A tyrosine stands out at this site on the bacterial microcompartment protein homohexamer, sitting on a strand beside a helix that offers both nonpolar and acidic side chains. The binder was a nanobody, numbered sequentially here rather than by an antibody scheme.

Target sequence: MGDALGLIETQGLVACIEAADAMCKAANVELIGYENVGSGLVTAMVKGDVGAVKAAVESGLEAAQRVGTVVTSLVIARPHNDIQKIVAQYKVTE

Starting nanobody: QVQLVESGGGLVQAGGSLRLSCAASGSTSGIIQMGWYRQAPGKQRELVAAIVPGVGIAYADSVKGRFTLSRDNAKNTVYLQMNSLKPEDTAVYYCNVAKAKHYWGQGTQVTVSS

Predicted complex (target, then binder):
């Protein structure tokens, strides 16, 4: 799996779950998790190859906008070490 | 692989109650999300309720106040208590677990007669 990072931040958990579901349907990406940012804001995070992550975020944005408010969407092709360190603490392992 | 076993569906009169359960087994460490979606004939699968540990519980607007999601963390089991059921709640209910990917149960039919 690649190391590009996709993020969608929404108002409320419902829209964020819809974004994550759509991201995972749209491309071969790994759902890393959700982050409660505070003030009702929640971020969904995926990783994968940059092309897959771009496709996922595009689809997730559309899905989230149908049910709620998207605050931020972002693709990071080469995440900084500090971001990868944070992502690693949420990584799902077998 | 995560395996999901659903139970508790069936036929019930409007205004009645059902309790669905879903037990996850296999590679269950690192579960990010557990909950329920539903799909009525000719419609898209929609979120009903989900718990995201450390973040919260989400409910679709159409079920708020009537459905309650709970989780037994020790057993990786979620329960959906469905009260005040309406014919519009008729659907196949799917258990959902997400870790790296979404995993789905086989579905359990809930039919609410008027």
């Amino acid at each position: 799996m690649g190391d590009a990072l996709g993020l969608i931040e929404t108002q409320g958990l419902v829209a964020c779950i819809e974004a994550a579901d759509a991201m995972c349907k749209a491309a071969n990406v790994e759902l890393i998790g959700y982050e409660n940012v505070g003030s009702g804001l929640v971020t969904a995070m995926v990783k994968g190859d940059v092309g897959a992550v771009k496709a996922a975020v595009e689809s997730g944005l559309e899905a989230a906008q149908r049910v709620g408010t998207v605050v931020t969407s972002l693709v990071i092709a080469r995440p900084h070490n500090d971001i990868q360190k944070i992502v690693a603490q949420y990584k799902v392992t077998e | 692989q995560v395996q999901l076993v659903e139970s508790g569906g069936g036929l019930v009169q409007a205004g009645g109650s059902l309790r669905l359960s879903c037990a996850a087994s296999g590679s269950t460490s690192g579960i990010i999300q557990m909950g329920w979606y539903r799909q009525a004939p000719g419609k898209q699968r929609e979120l009903v309720a989900a718990i995201v540990p450390g973040v919260g519980i989400a409910y679709a607007d159409s079920v708020k106040g009537r459905f309650t999601l709970s989780r037994d963390n020790a057993k990786n089991t979620v329960y959906l208590q469905m009260n005040s059921l309406k014919p519009e709640d008729t659907a196949v209910y799917y258990c959902n677990v997400a870790k790296a990917k979404h995993y789905w149960g086989q579905g359990t039919q809930v039919t609410v007669s008027s």

All structures and binding effects below were computed, and only experiments could confirm them.

That tyrosine, target Y34, took a hydrogen bond from Q33 in the nanobody's CDR1. CDR2 covered the target's L13, V14 and I17, while CDR3 reached its C24, E30 and L31. Each mutant was compared with the parent, meaning the best design so far. Mutations always refer to the nanobody.

A100F/H102N changed two CDR3 residues: A100, which lay against target E30 and made a backbone hydrogen bond with L31, and H102, which rested on target C24. It was predicted to be highly deleterious. No reliable binding mode emerged, so neither mutation could be singled out.

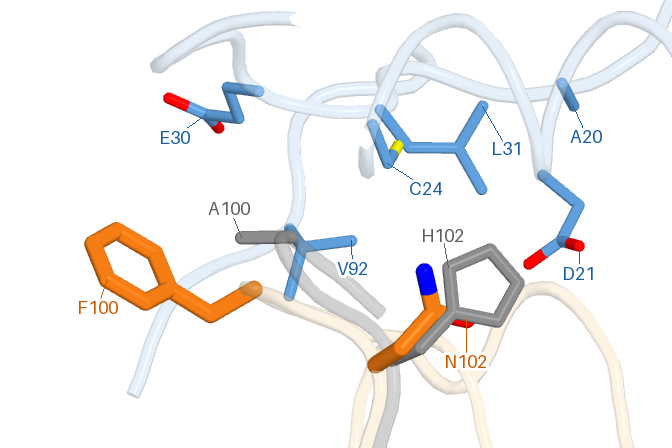
A100F/H102N laid onto the parent's pose near target C24, E30 and L31, with old side chains gray, new ones orange and target residues blue. Each close-up shows one of several predicted models, with close polar atoms joined by dashes; the text counts only contacts that most of the models share.

In CDR2, V52Y/A58F replaced a valine touching target L13, I17 and Y34 and an alanine touching L13 and V14. The mutant scored far below the parent and could not be placed with confidence. Two aromatic rings may have overfilled spaces that small side chains already occupied.

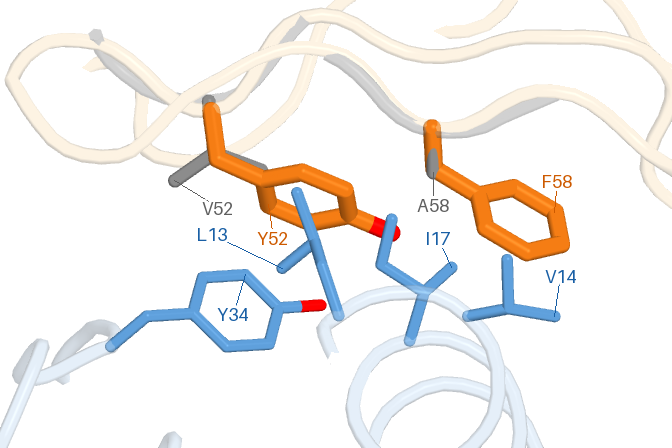
V52Y/A58F overlaid on the parent's pose, with target L13, V14, I17 and Y34.

I57N/A100P paired CDR2's I57, which only grazed target L13, with A100, the backbone partner of target L31. It was expected to reduce affinity sharply, and its pose was uncertain. Proline lacks an amide hydrogen and restricts the backbone, which could have disturbed that pairing.

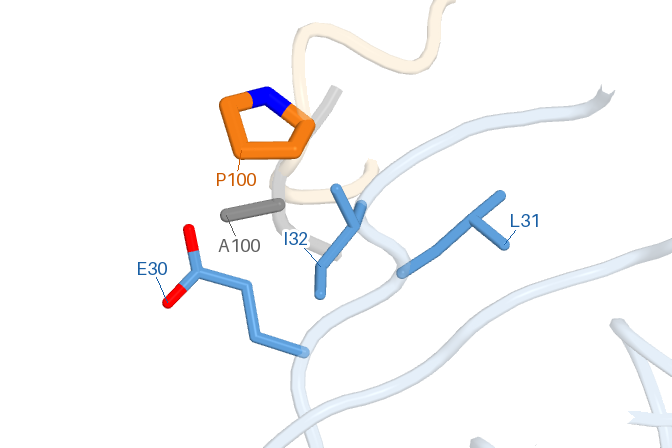
A100P beside target E30, L31 and I32.

A98V/H102Q altered CDR3's A98, marginally in contact with target L31, along with the histidine on target C24. This ranked much lower. Without a dependable complex, added bulk at 98 and loss of the ring at 102 both remained plausible causes.

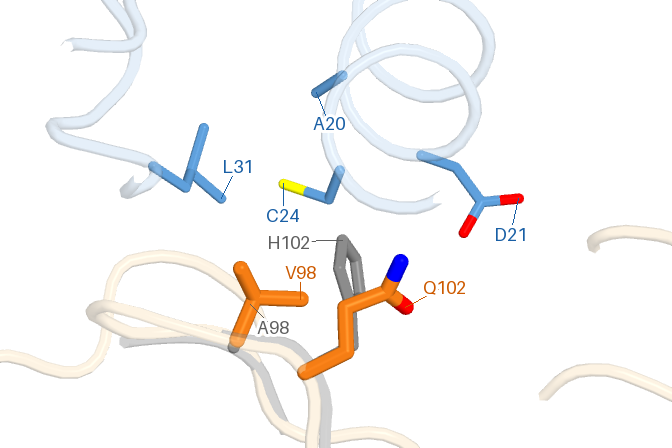
A98V/H102Q superimposed on the parent's pose near target A20, D21, C24 and L31.

V55M/A58P changed the CDR2 valine nestled among target L13, Y34, N36 and V42, plus the alanine on L13 and V14. The prediction was severely damaging, with no trustworthy pose. Methionine may have been too long, or proline may have strained the backbone.

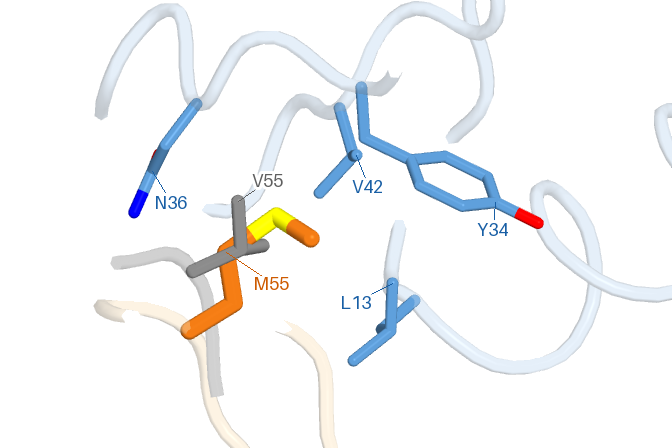
V55M set onto the parent's pose among target L13, Y34, N36 and V42.

K99Q/H102Y swapped a CDR3 lysine that brushed target L31 and E94, and the histidine on C24. It scored far below the parent and gave no convincing complex. Losing a positive charge near E94 or adding a larger polar ring could each have mattered.

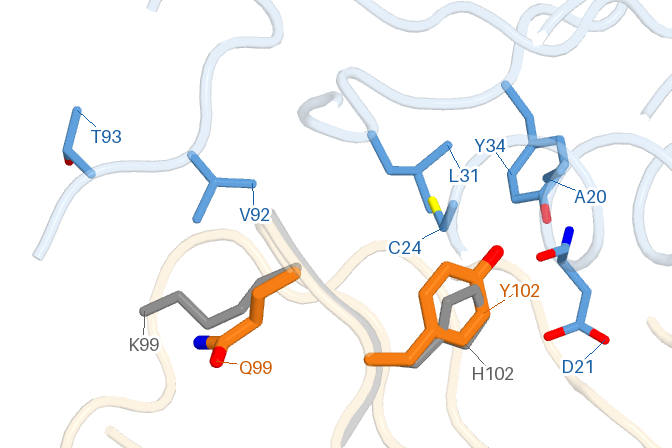
K99Q/H102Y laid onto the parent's pose near target D21, C24, L31 and V92.

S29N/A58L combined CDR1's S29, at the fringe of target T93 and E94, with A58 over L13 and V14. A large drop in affinity was predicted, and the pose was unresolved. Since serine contributed so little contact, crowding by leucine seemed the likelier cause.

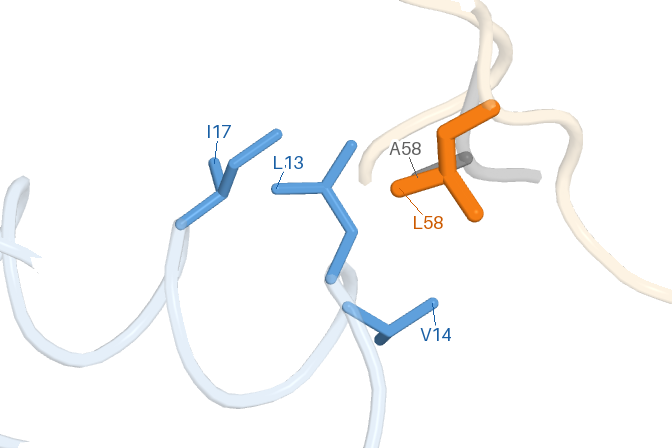
A58L facing target L13, V14 and I17.

I57L/A98E involved two light contacts, with target L13 and L31 respectively. The pair was predicted to be strongly deleterious and yielded no reliable model. Glutamate may have put an unpaired charge into cramped, nonpolar surroundings.

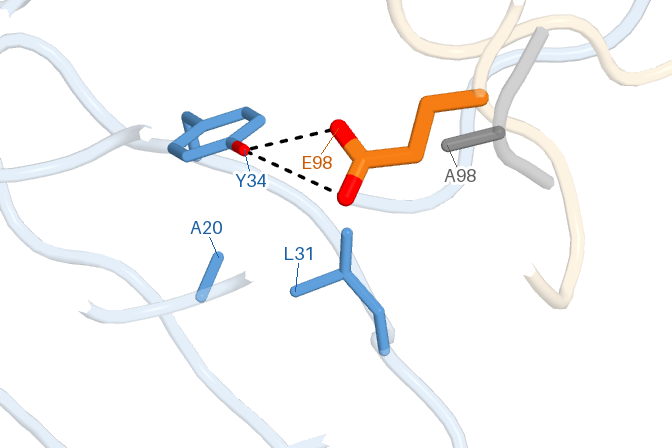
A98E near target A20, L31 and Y34.

G30Y/A58W replaced a CDR1 glycine skimming target V92 and the alanine on L13 and V14. It ranked far lower, again with no settled pose. Tryptophan fitted the pattern of trouble with larger residues at 58, although losing glycine's flexibility could also have hurt.

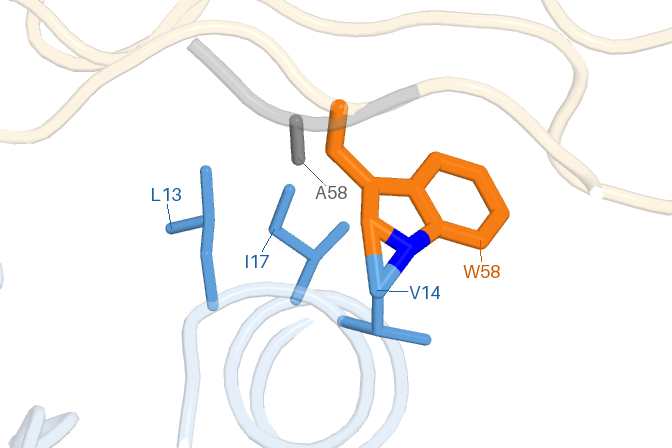
A58W against target L13, V14 and I17.

A98V/K99Q brought together two earlier mutations, at residues that both grazed target L31, with K99 also near E94. It scored below the parent. Both new residues still brushed L31, but Q99 no longer reached E94, and nanobody H102 lost its contact with C24, suggesting that CDR3 had shifted. Because this mutant kept a pose, the histidine substitutions probably contributed to the larger losses with A98V/H102Q and K99Q/H102Y.

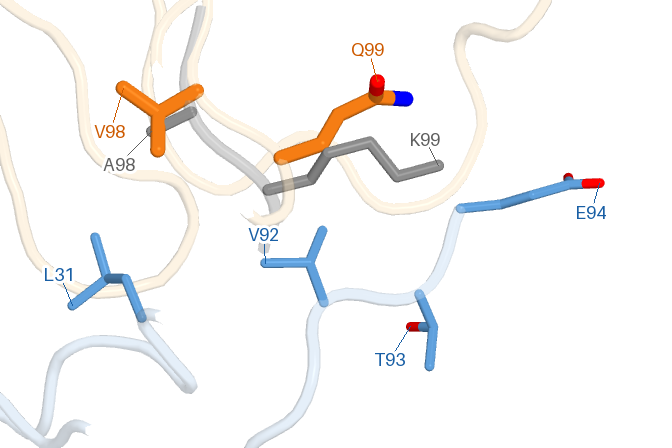
A98V/K99Q beside target L31, V92, T93 and E94.

V55W/A98Y put aromatics in place of the valine among target L13, Y34, N36 and V42 and the alanine near L31. It was expected to reduce affinity greatly. No credible pose was found, perhaps because one or both rings had no room.

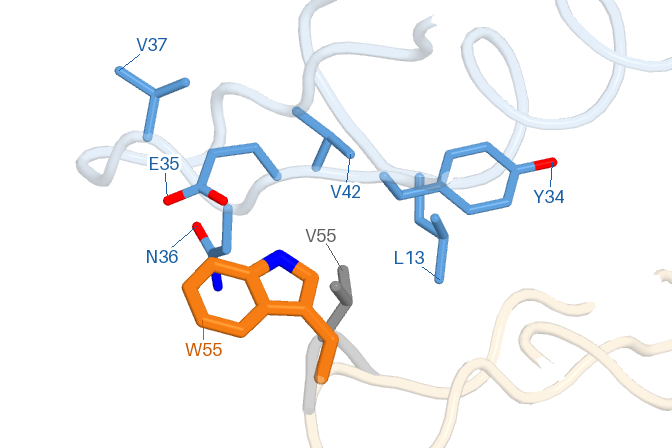
V55W overlaid on the parent's pose near target L13, Y34, N36 and V42.

I32L/I57T changed the CDR1 isoleucine lying along target L31, I32, G33 and Y34, and the CDR2 isoleucine grazing L13. It was predicted to be beneficial and became the parent. Nanobody L32 kept the strand contacts except Y34, while T57 still just reached L13. The contacts did not explain the gain or show which mutation supplied it.

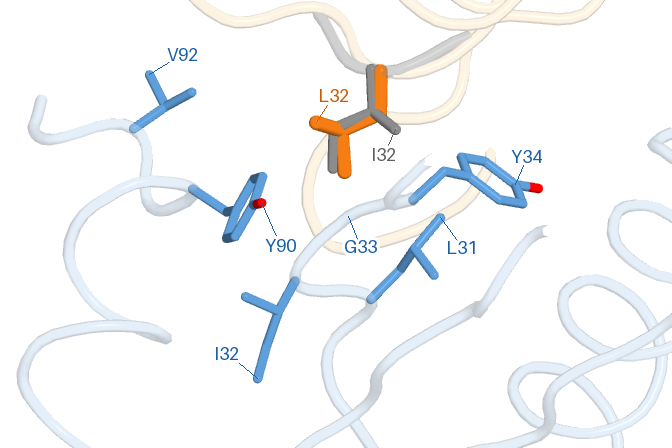
I32L along target L31, I32, G33 and Y34.

A100R/H102F returned to the alanine at target E30 and L31 and the histidine on C24. It was expected to enhance affinity, and both mutations were carried forward. R100 preserved the old contacts and added a salt bridge to target E94, while F102 spread across A20, D21 and C24. Nanobody Q33 also gained contact with target I17, and framework W104 with D21. Better coverage of the helix and the new charge pair were both possible explanations.

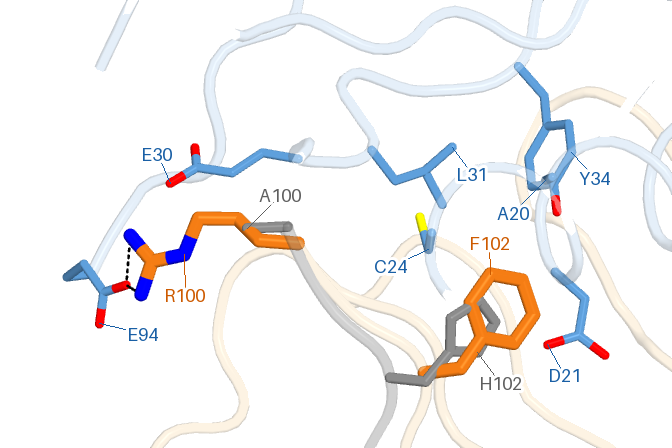
A100R/H102F with target A20, D21, C24, E30, L31 and E94.

A50G/F102L trimmed a CDR2 alanine just touching target I17 and replaced the ring on A20, D21 and C24. It ranked lower than the new parent. G50 still grazed I17, but L102 gave up A20 and reached K25. The nanobody appeared to shift: its Y37 met target D21 and its L47 met V14 and E18, while its W104 left D21, V55 left Y34, and Q33 lost the hydrogen bond to Y34. Those losses probably outweighed the gains.

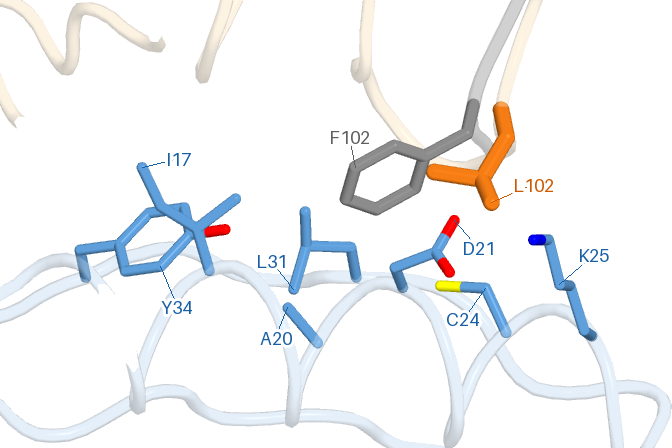
F102L near target A20, D21, C24 and K25.

V52Y/F102V altered the valine on target L13, I17 and Y34 and the phenylalanine on A20, D21 and C24. It was predicted to be very damaging and had no dependable pose. Tyrosine may again have crowded position 52, and valine was probably too short to cover the helix.

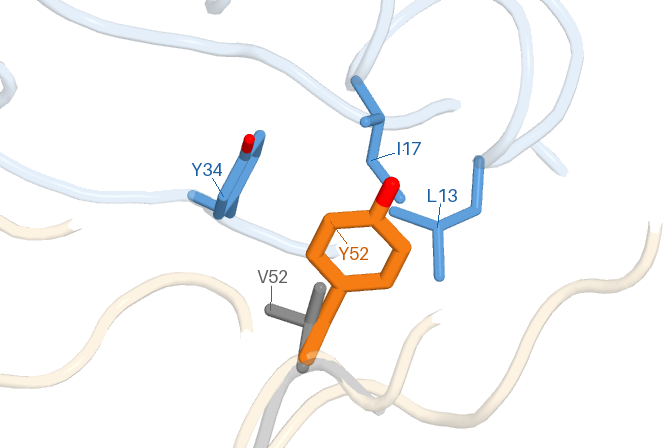
V52Y superimposed on the parent's pose beside target L13, I17 and Y34.

T57I/R100A restored two starting residues, removing the threonine near target L13 and the arginine paired with E94. It was predicted to be neutral, and the parent stayed. The salt bridge and nanobody W104's contact with target D21 disappeared, but A100 kept E30 and the backbone bond to L31, and I57 grazed L13. Unless the reversions offset each other, this pointed to L32 and F102 as the main sources of the earlier gains.

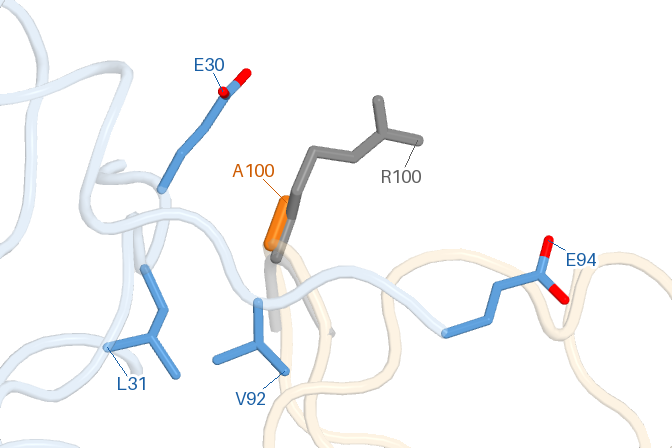
R100A near target E30, L31 and E94.

S29N/A58G changed a serine now skimming target V92 and the alanine on L13 and V14. It was predicted to be tolerated, scoring about level with the parent, and was not kept. N29 brushed V92 and T93, and G58 touched L13 and V14 only lightly. Position 58 thus seemed to need smallness more than contact, supporting leucine as the problem in S29N/A58L.

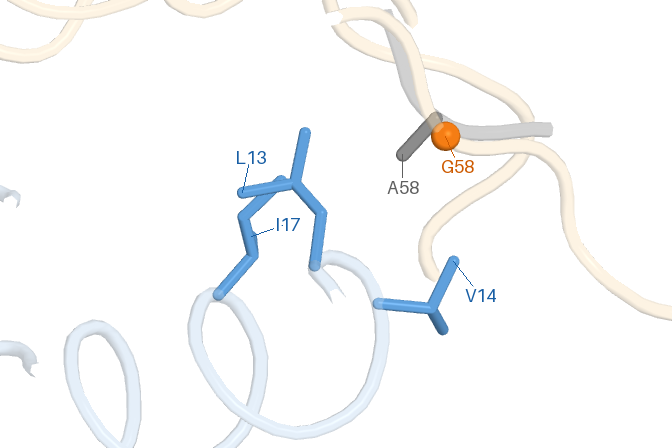
A58G opposite target L13, V14 and I17.

V55I/F102Y added a carbon to the valine among target L13, Y34, N36 and V42, and a hydroxyl to the ring on A20, D21 and C24. It scored far below the parent. I55 traded target V42 for E35. Y102 kept the helix contacts and hydrogen-bonded to the D21 backbone, while nanobody W104 lost D21. Such modest changes did not readily explain so large a drop, though both positions may have been tight fits.

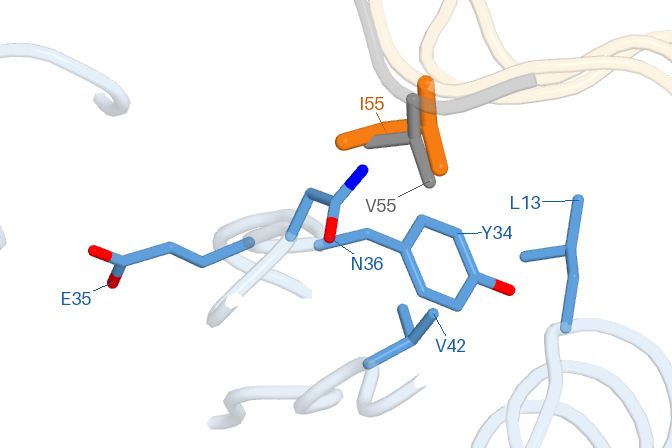
V55I among target L13, Y34, E35, N36 and V42.

G56F/K99H replaced a CDR2 glycine grazing target L13 and the lysine now resting on V92. It ranked much lower. F56 contacted target L13, I17, Y34 and V42, but nanobody V52 lost L13 and I17, Q33 lost I17, and H99 had no stable contact. New interactions of nanobody L47 with V14 and V55 with N36 evidently did not compensate. The ring seemed to displace existing packing, though K99H may have shared the blame.

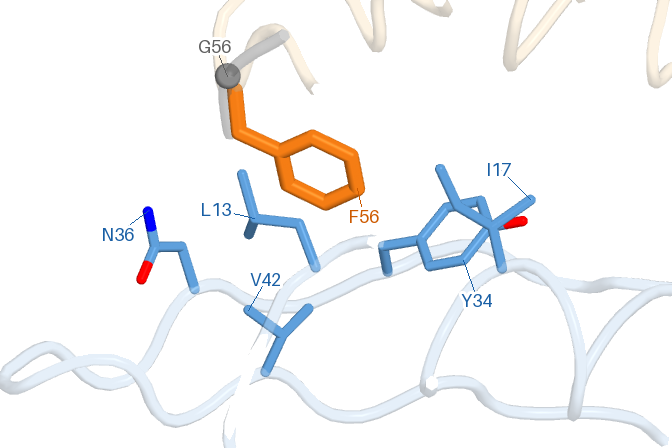
G56F among target L13, I17, Y34, N36 and V42.

The best design overall was I32L/I57T/A100R/H102F, which ranked far higher than the start and had a confidently predicted interface.

Final nanobody: QVQLVESGGGLVQAGGSLRLSCAASGSTSGILQMGWYRQAPGKQRELVAAIVPGVGTAYADSVKGRFTLSRDNAKNTVYLQMNSLKPEDTAVYYCNVAKRKFYWGQGTQVTVSS

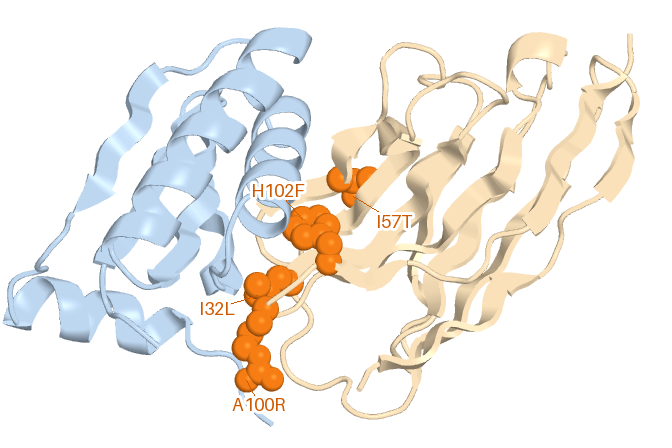
The final complex, with the target pale blue, the nanobody pale orange and side chains that differ from the start as orange spheres.

The predictions favored compact nonpolar residues over the target's L13, V14, I17 and Y34: nanobody V52 and V55, framework L47, and alanine or glycine at 58. Nanobody Q33 supplied the hydrogen bond to Y34, and leucine at 32 suited the adjoining strand. Over target A20, D21 and C24, the preferred residue was phenylalanine at 102, with W104 alongside. Position 100 provided a backbone bond to target L31 with either alanine or arginine, and its salt bridge appeared optional. Nanobody K99 rested on target V92, and K101 hydrogen-bonded to N28 and the V29 backbone. Framework R45 sat near target K25, a possible repulsion left untested.

The predictions argued against larger residues at 52, 55, 56, 58 and 98, proline at 100, replacing K99, and polar or aliphatic substitutes for F102. Every mutant carried two mutations, so these single-position preferences remain inferences.